The target is the ATP synthase epsilon chain from Mycoplasmatota: MGNKVKLQITTPYGNVVDENVYMVVAKTTDGKIGLMSGKSPFIGNIVISELLIQFNVNKEFVSYAISNGIVMATPNLINIVTDSCIKVSEIDIQRALRQKDYAIAKIKMHKSAEKIAMYESELRKEINKINLYNK

The starting design is a 73-residue minibinder: MSDEEEEEIREKYRAKLGEILVKRIPEVYAQGVPLDEIKKRVLKVARLNDPETRKVIEKALKKALKKIKKEKK

Predicted complex (target, then binder):
Amino acid sequence: MGNKVKLQITTPYGNVVDENVYMVVAKTTDGKIGLMSGKSPFIGNIVISELLIQFNVNKEFVSYAISNGIVMATPNLINIVTDSCIKVSEIDIQRALRQKDYAIAKIKMHKSAEKIAMYESELRKEINKINLYNK
Amino acid sequence: MSDEEEEEIREKYRAKLGEILVKRIPEVYAQGVPLDEIKKRVLKVARLNDPETRKVIEKALKKALKKIKKEKK
């Protein structure tokens, strides 16, 4: 236990991850951060990016496409709350391409700054998935 | 996905976020983080979010602070 920490990644549809892990590498508004057992308490914004999880020492990191969210960490629990998080190996690339085109169309159609910003965020989410899929 | 479905997802996200913040902020305080530092970090997070999400974060902070004040620690 001393080298693993409980990670809970929560979305509107439920927990994507709910288990003990060795390490999480997340990109925040203040830069990249490594989270592991015994980490000092931390609260931050996660940006649309790649989230890396090492479930076991000496094993490869597993890549996830994660949307904007909030991370709260204590020495024995990491919570990430986000509206979308999907393992890169499970990305439906055809759906991501369709959602990208849809977001572009909505940006061109709307005149409200609020709606444009919303669909720009959706566009960034789909581009992130596509980029990670193609890595 | 329709505009209504996307709005519903955002509402569910905000609800879950508020719930977790109210629960976890007092736990961060109990770990010894100064209250001023907690406020600064949560408000920075709020400022970096859209207006509707910002309101949820700020409301959750208020609720968490009331919980901390009521506890004898």

The binder's first two helices lie across the target's strands, where hydrophobic I43, I70, M72 and V81 sit among polar residues such as N45 and N79. All structures here are computed, and every binding outcome is inferred from them without measurement. Each design is compared with the parent, the best design so far, and its replacements are carried forward only if it improves on that parent.

## Design 1: I20V, R24Q, I57K

In helix 1, I20 touches target T10, N79 and V81, while R24 rests on target M72 and hydrogen-bonds to N79 and the L77 backbone. I57, in helix 3, meets target I70. The I20V/R24Q/I57K variant's predicted affinity is maintained. V20 contacts target M72 and V81, Q24 keeps the N79 bond, and K57 bonds to target N45, so new contacts may offset lost ones.

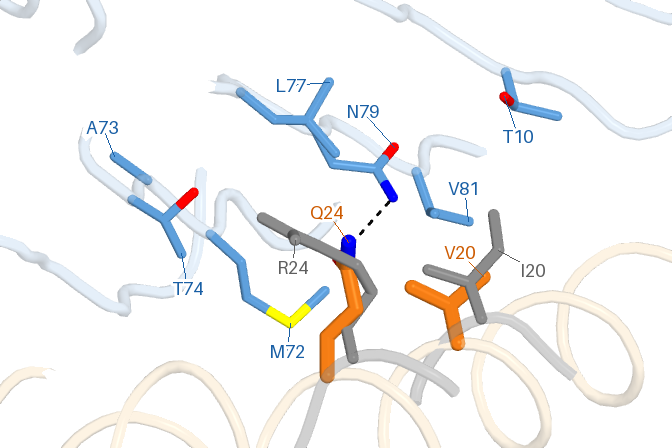
R24Q and I20V (old side chains gray, new orange) near target T10, M72, N79 and V81 (blue). In every panel, a dashed line is a polar contact in that particular model; the text follows the consensus of the predictions, so the two can differ.

## Design 2: R24T

R24T alone removes the arginine spanning target M72, L77 and N79. Against the parent, the predicted outcome is a wash. Threonine still reaches M72 and bonds to N79, suggesting that arginine's charge and L77 bond are dispensable.

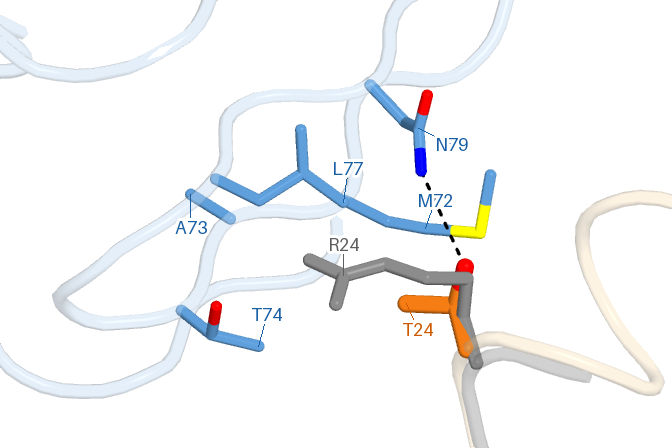
R24T beside target M72, L77 and N79.

## Design 3: N49V

N49V replaces a binder loop residue hydrogen-bonded to target N45. The modelled interaction is undermined. Valine finds no lasting partner, and binder V45 loses its backbone bond to N45. A branched, nonpolar side chain may suit this loop poorly.

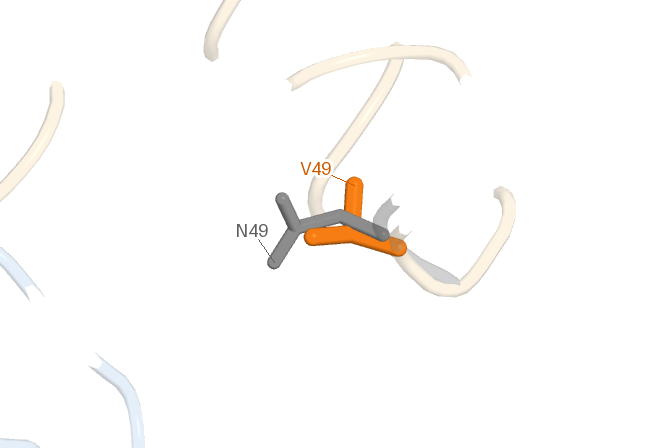
N49V, with the old binder overlaid on the new pose and no target residue close enough to draw.

## Design 4: L48K

L48, in helix 2, lies against target T29 and N45. Carrying L48K, the binder is expected to attach more firmly, and this design becomes the parent. Lysine only grazes those residues, while binder E7 gains a salt bridge to target K115. A charged side chain may suit this polar edge, although the local contacts do not explain the gain.

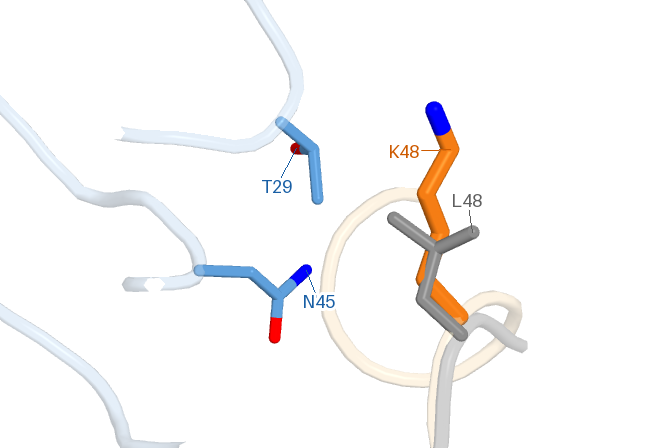
L48K beside target T29 and N45.

## Design 5: Q31E

Q31, in helix 1, contacts target P41, T74 and P75. According to the model, Q31E leaves binding essentially unaffected. Glutamate hydrogen-bonds to target T74 and N76, perhaps compensating for the lost proline contacts.

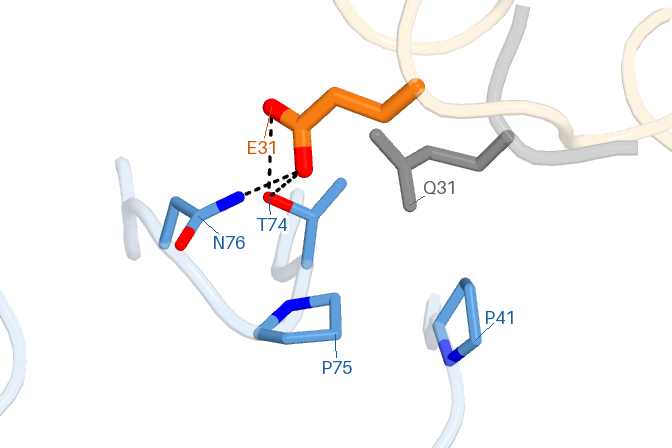
Q31E among target P41, T74, P75 and N76.

## Design 6: N49Y

N49Y substitutes an aromatic ring for the loop amide bonded to target N45. The variant's predicted affinity falls sharply. Tyrosine merely brushes the target around I70 and D83, and the binder's N-terminus loses bonds to target Y102 and K106. The ring is probably too bulky to settle here.

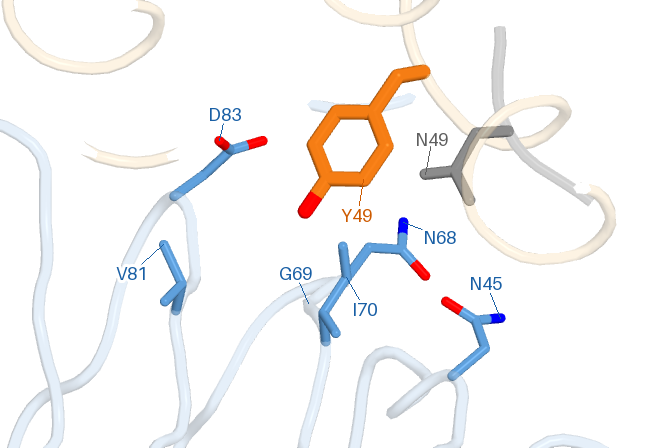
N49Y near target N45, I70, V81 and D83.

## Design 7: E6G

E6, in helix 1, touches target M118 and the similarly charged E122. For E6G, the computed outcome is neither gain nor loss. Glycine makes no persistent contact, so relief from repulsion may balance the lost packing.

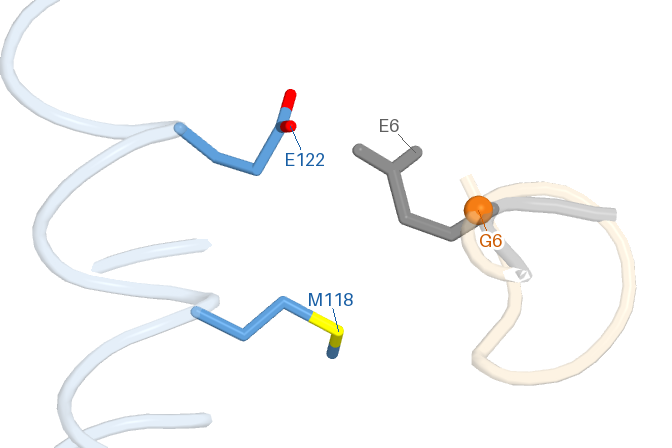
E6G beside target M118 and E122.

## Design 8: R24H, V28S, V45S

Binder R24 bonds to target L77 and N79, and V28 skims target P41 and T74. V45, in helix 2, nestles against target I43, G44, N45 and I70. With R24H, V28S and V45S, the predicted interaction is severely undermined. The binder shifts, and although H24 retains M72 and N79, both serines make only glancing contact. Losing V45's hydrophobic packing is a plausible cause, but it is not isolated.

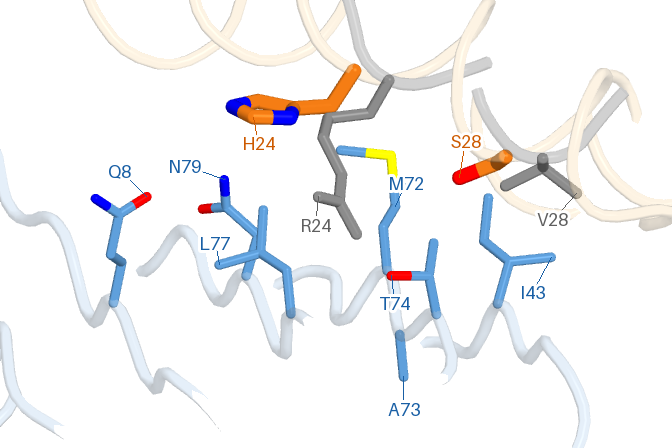
R24H and V28S near target I43, M72, T74 and N79.

## Design 9: Y13K

The binder's Y13, in helix 1, covers target V81, T82 and D83. Carrying Y13K, the binder is predicted to attach far less firmly. Lysine only grazes target P12, and the pose moves, suggesting that the ring helps seat the helix.

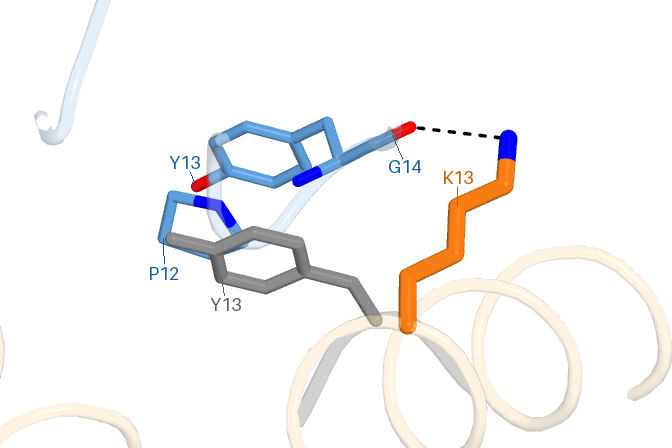
Y13K near target P12, Y13 and G14, with the old binder overlaid on the new pose.

## Design 10: E6W, Y13K, L17A

Along helix 1, E6 meets target M118 and E122, Y13 covers target V81 to D83, and L17 touches target I70 and V81. In the model, E6W, Y13K and L17A together greatly decrease binding. W6 adds target Y119 and K13 forms a salt bridge with D83, but A17 scarcely reaches the surface. The additions apparently cannot replace the packing of the ring and the leucine.

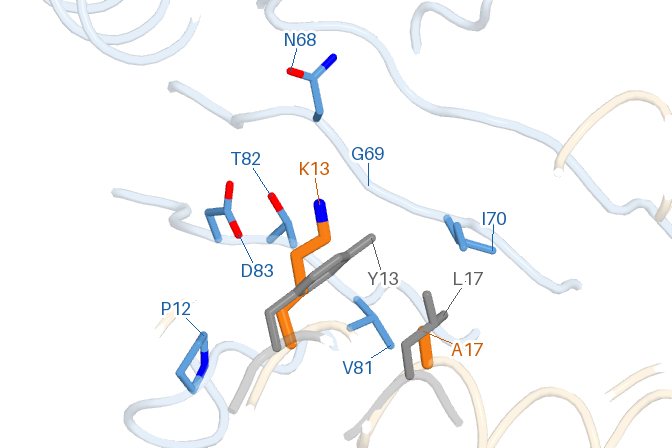
Y13K and L17A near target I70, V81, T82 and D83.

## Design 11: Y13H, R24W, R41E

Binder Y13 lies on target V81 to D83, R24 spans target M72, L77 and N79, and R41, in helix 2, bonds to the target's P41 backbone. The Y13H/R24W/R41E variant's predicted affinity increases, making it the parent, with K48 retained.

H13 contacts target T11, P12 and V81 and hydrogen-bonds to the T82 backbone. W24 spreads over target F42, I43, M72 and A73 and bonds to the A73 backbone. E41 hardly engages, and the binder's N-terminus loses bonds. Both rings combine packing with a hydrogen bond, which may explain the gain, though no single replacement can be credited.

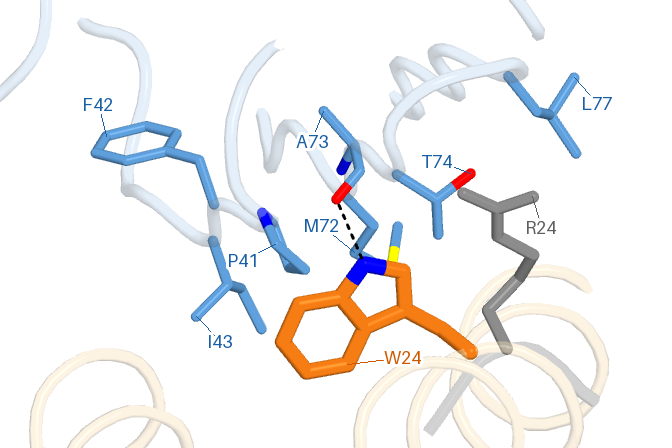
R24W among target F42, I43, M72 and A73.

## Design 12: E27H, Q31H, N49S

In helix 1, E27 touches target T74 and Q31 touches target P75, while the loop's N49 bonds to target N45. Relative to the parent, E27H, Q31H and N49S bring a large predicted loss. The histidines preserve or extend their contacts, whereas serine holds none. This points to N49S, although the histidines may contribute.

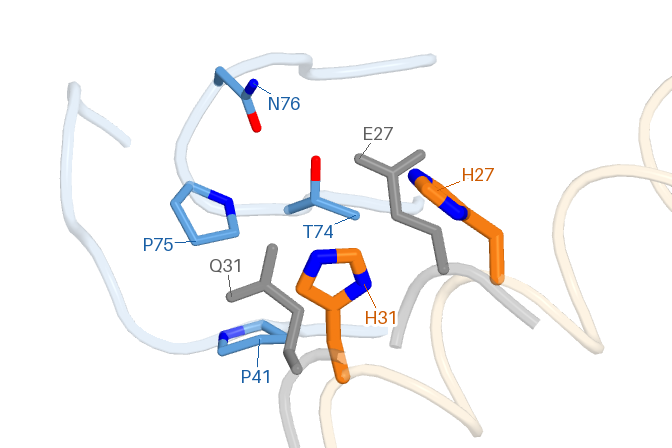
Q31H and E27H near target P41, T74, P75 and N76.

## Design 13: N49Q

N49Q lengthens the loop side chain that bonds to target N45. The modelled interaction is undisturbed. Glutamine loses that bond but rests on target I70, and binder K48 meets N45. The bond therefore seems replaceable when the new residue stays engaged with the target.

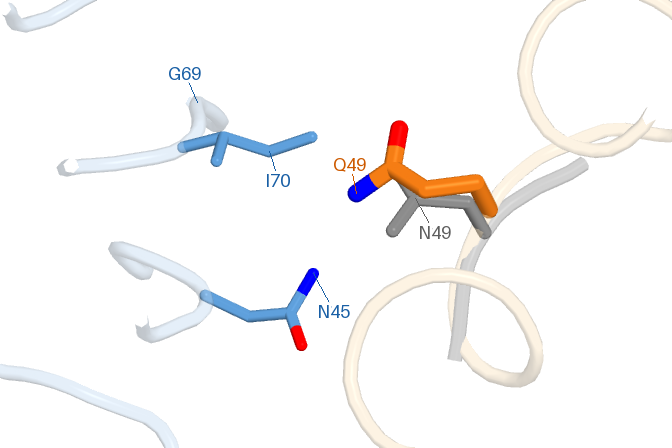
N49Q beside target N45, G69 and I70.

## Design 14: E11A, V56A, K69E

E11 in helix 1 and V56 and K69 in helix 3 lack stable target contacts. Carrying E11A, V56A and K69E, the binder is expected to attach about as firmly. The new residues also stay clear of the target, which probably explains the tolerance.

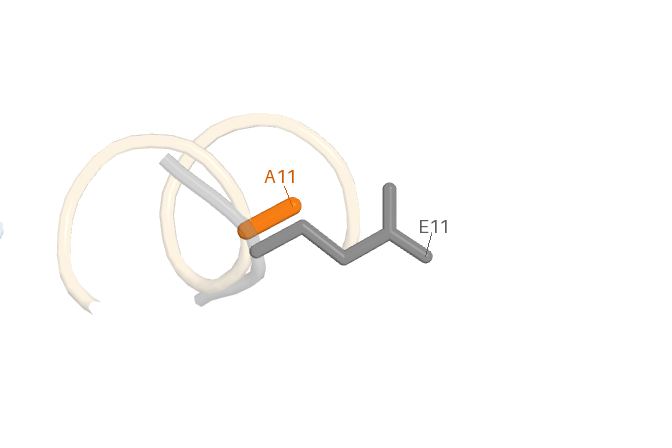
E11A, with no target residue close enough to draw.

## Design 15: L21V

L21, in helix 1, leans on target M72. According to the model, L21V leaves binding about the same. Valine still reaches M72, so a smaller hydrophobic residue appears sufficient.

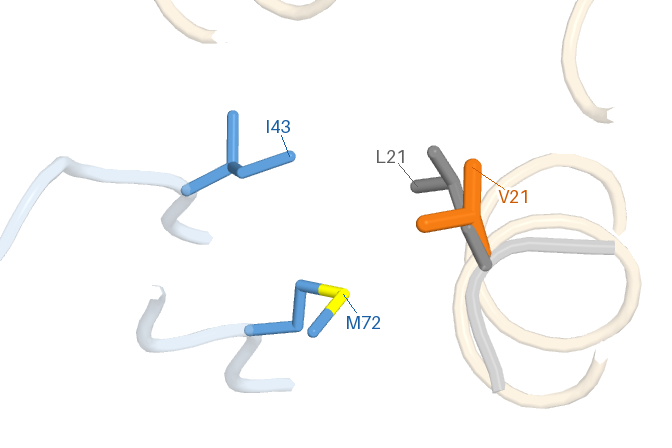
L21V near target I43 and M72.

## Design 16: I9Y, W24E, V33L

In helix 1, I9 touches target P12 and Y13, and W24 covers target F42, I43, M72 and A73. The binder's loop residue V33 skims target P41. The I9Y/W24E/V33L variant's predicted affinity drops steeply. Y9 adds a bond to the target's D83 backbone and L33 stays marginal, but E24 keeps only M72 and the binder shifts. Exchanging a broad ring for a carboxylate on this hydrophobic patch is the likeliest cause, though it is not tested alone.

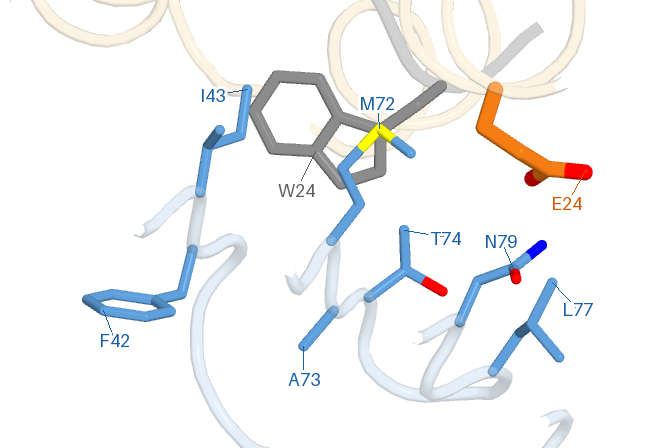
W24E near target F42, I43, M72 and A73.

## The final design and its interface

The best overall is design 11, which carries Y13H, R24W, R41E and L48K and is predicted to bind far better than the start: MSDEEEEEIREKHRAKLGEILVKWIPEVYAQGVPLDEIKKEVLKVARKNDPETRKVIEKALKKALKKIKKEKK

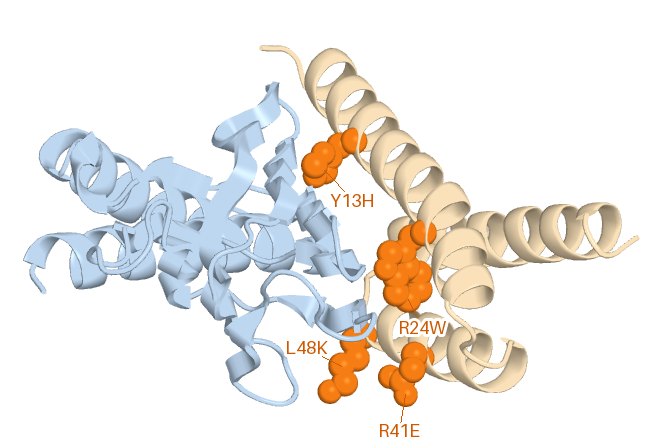
The final complex, with the target pale blue, the binder pale orange and side chains that differ from the start as orange spheres.

The predictions favor a hydrophobic center, with binder L17, I20, L21 and V45 covering target I43, I70, M72 and V81. Beside it they favor rings that also hydrogen-bond to the target backbone, namely histidine at binder position 13 and tryptophan at 24. At the polar edge, binder K44 pairs with target D30, lysine is preferred to leucine at 48, and position 49 is best served by asparagine or glutamine.

The predictions disfavor lysine at binder position 13 and valine or tyrosine at 49. Alanine at 17, glutamate at 24 and serine at 45 or 49 also warrant caution, although that evidence comes from combined replacements. Binder positions 6, 21 and 31, and the noncontacting 11, 56 and 69, each tolerate at least one substitute with little predicted change.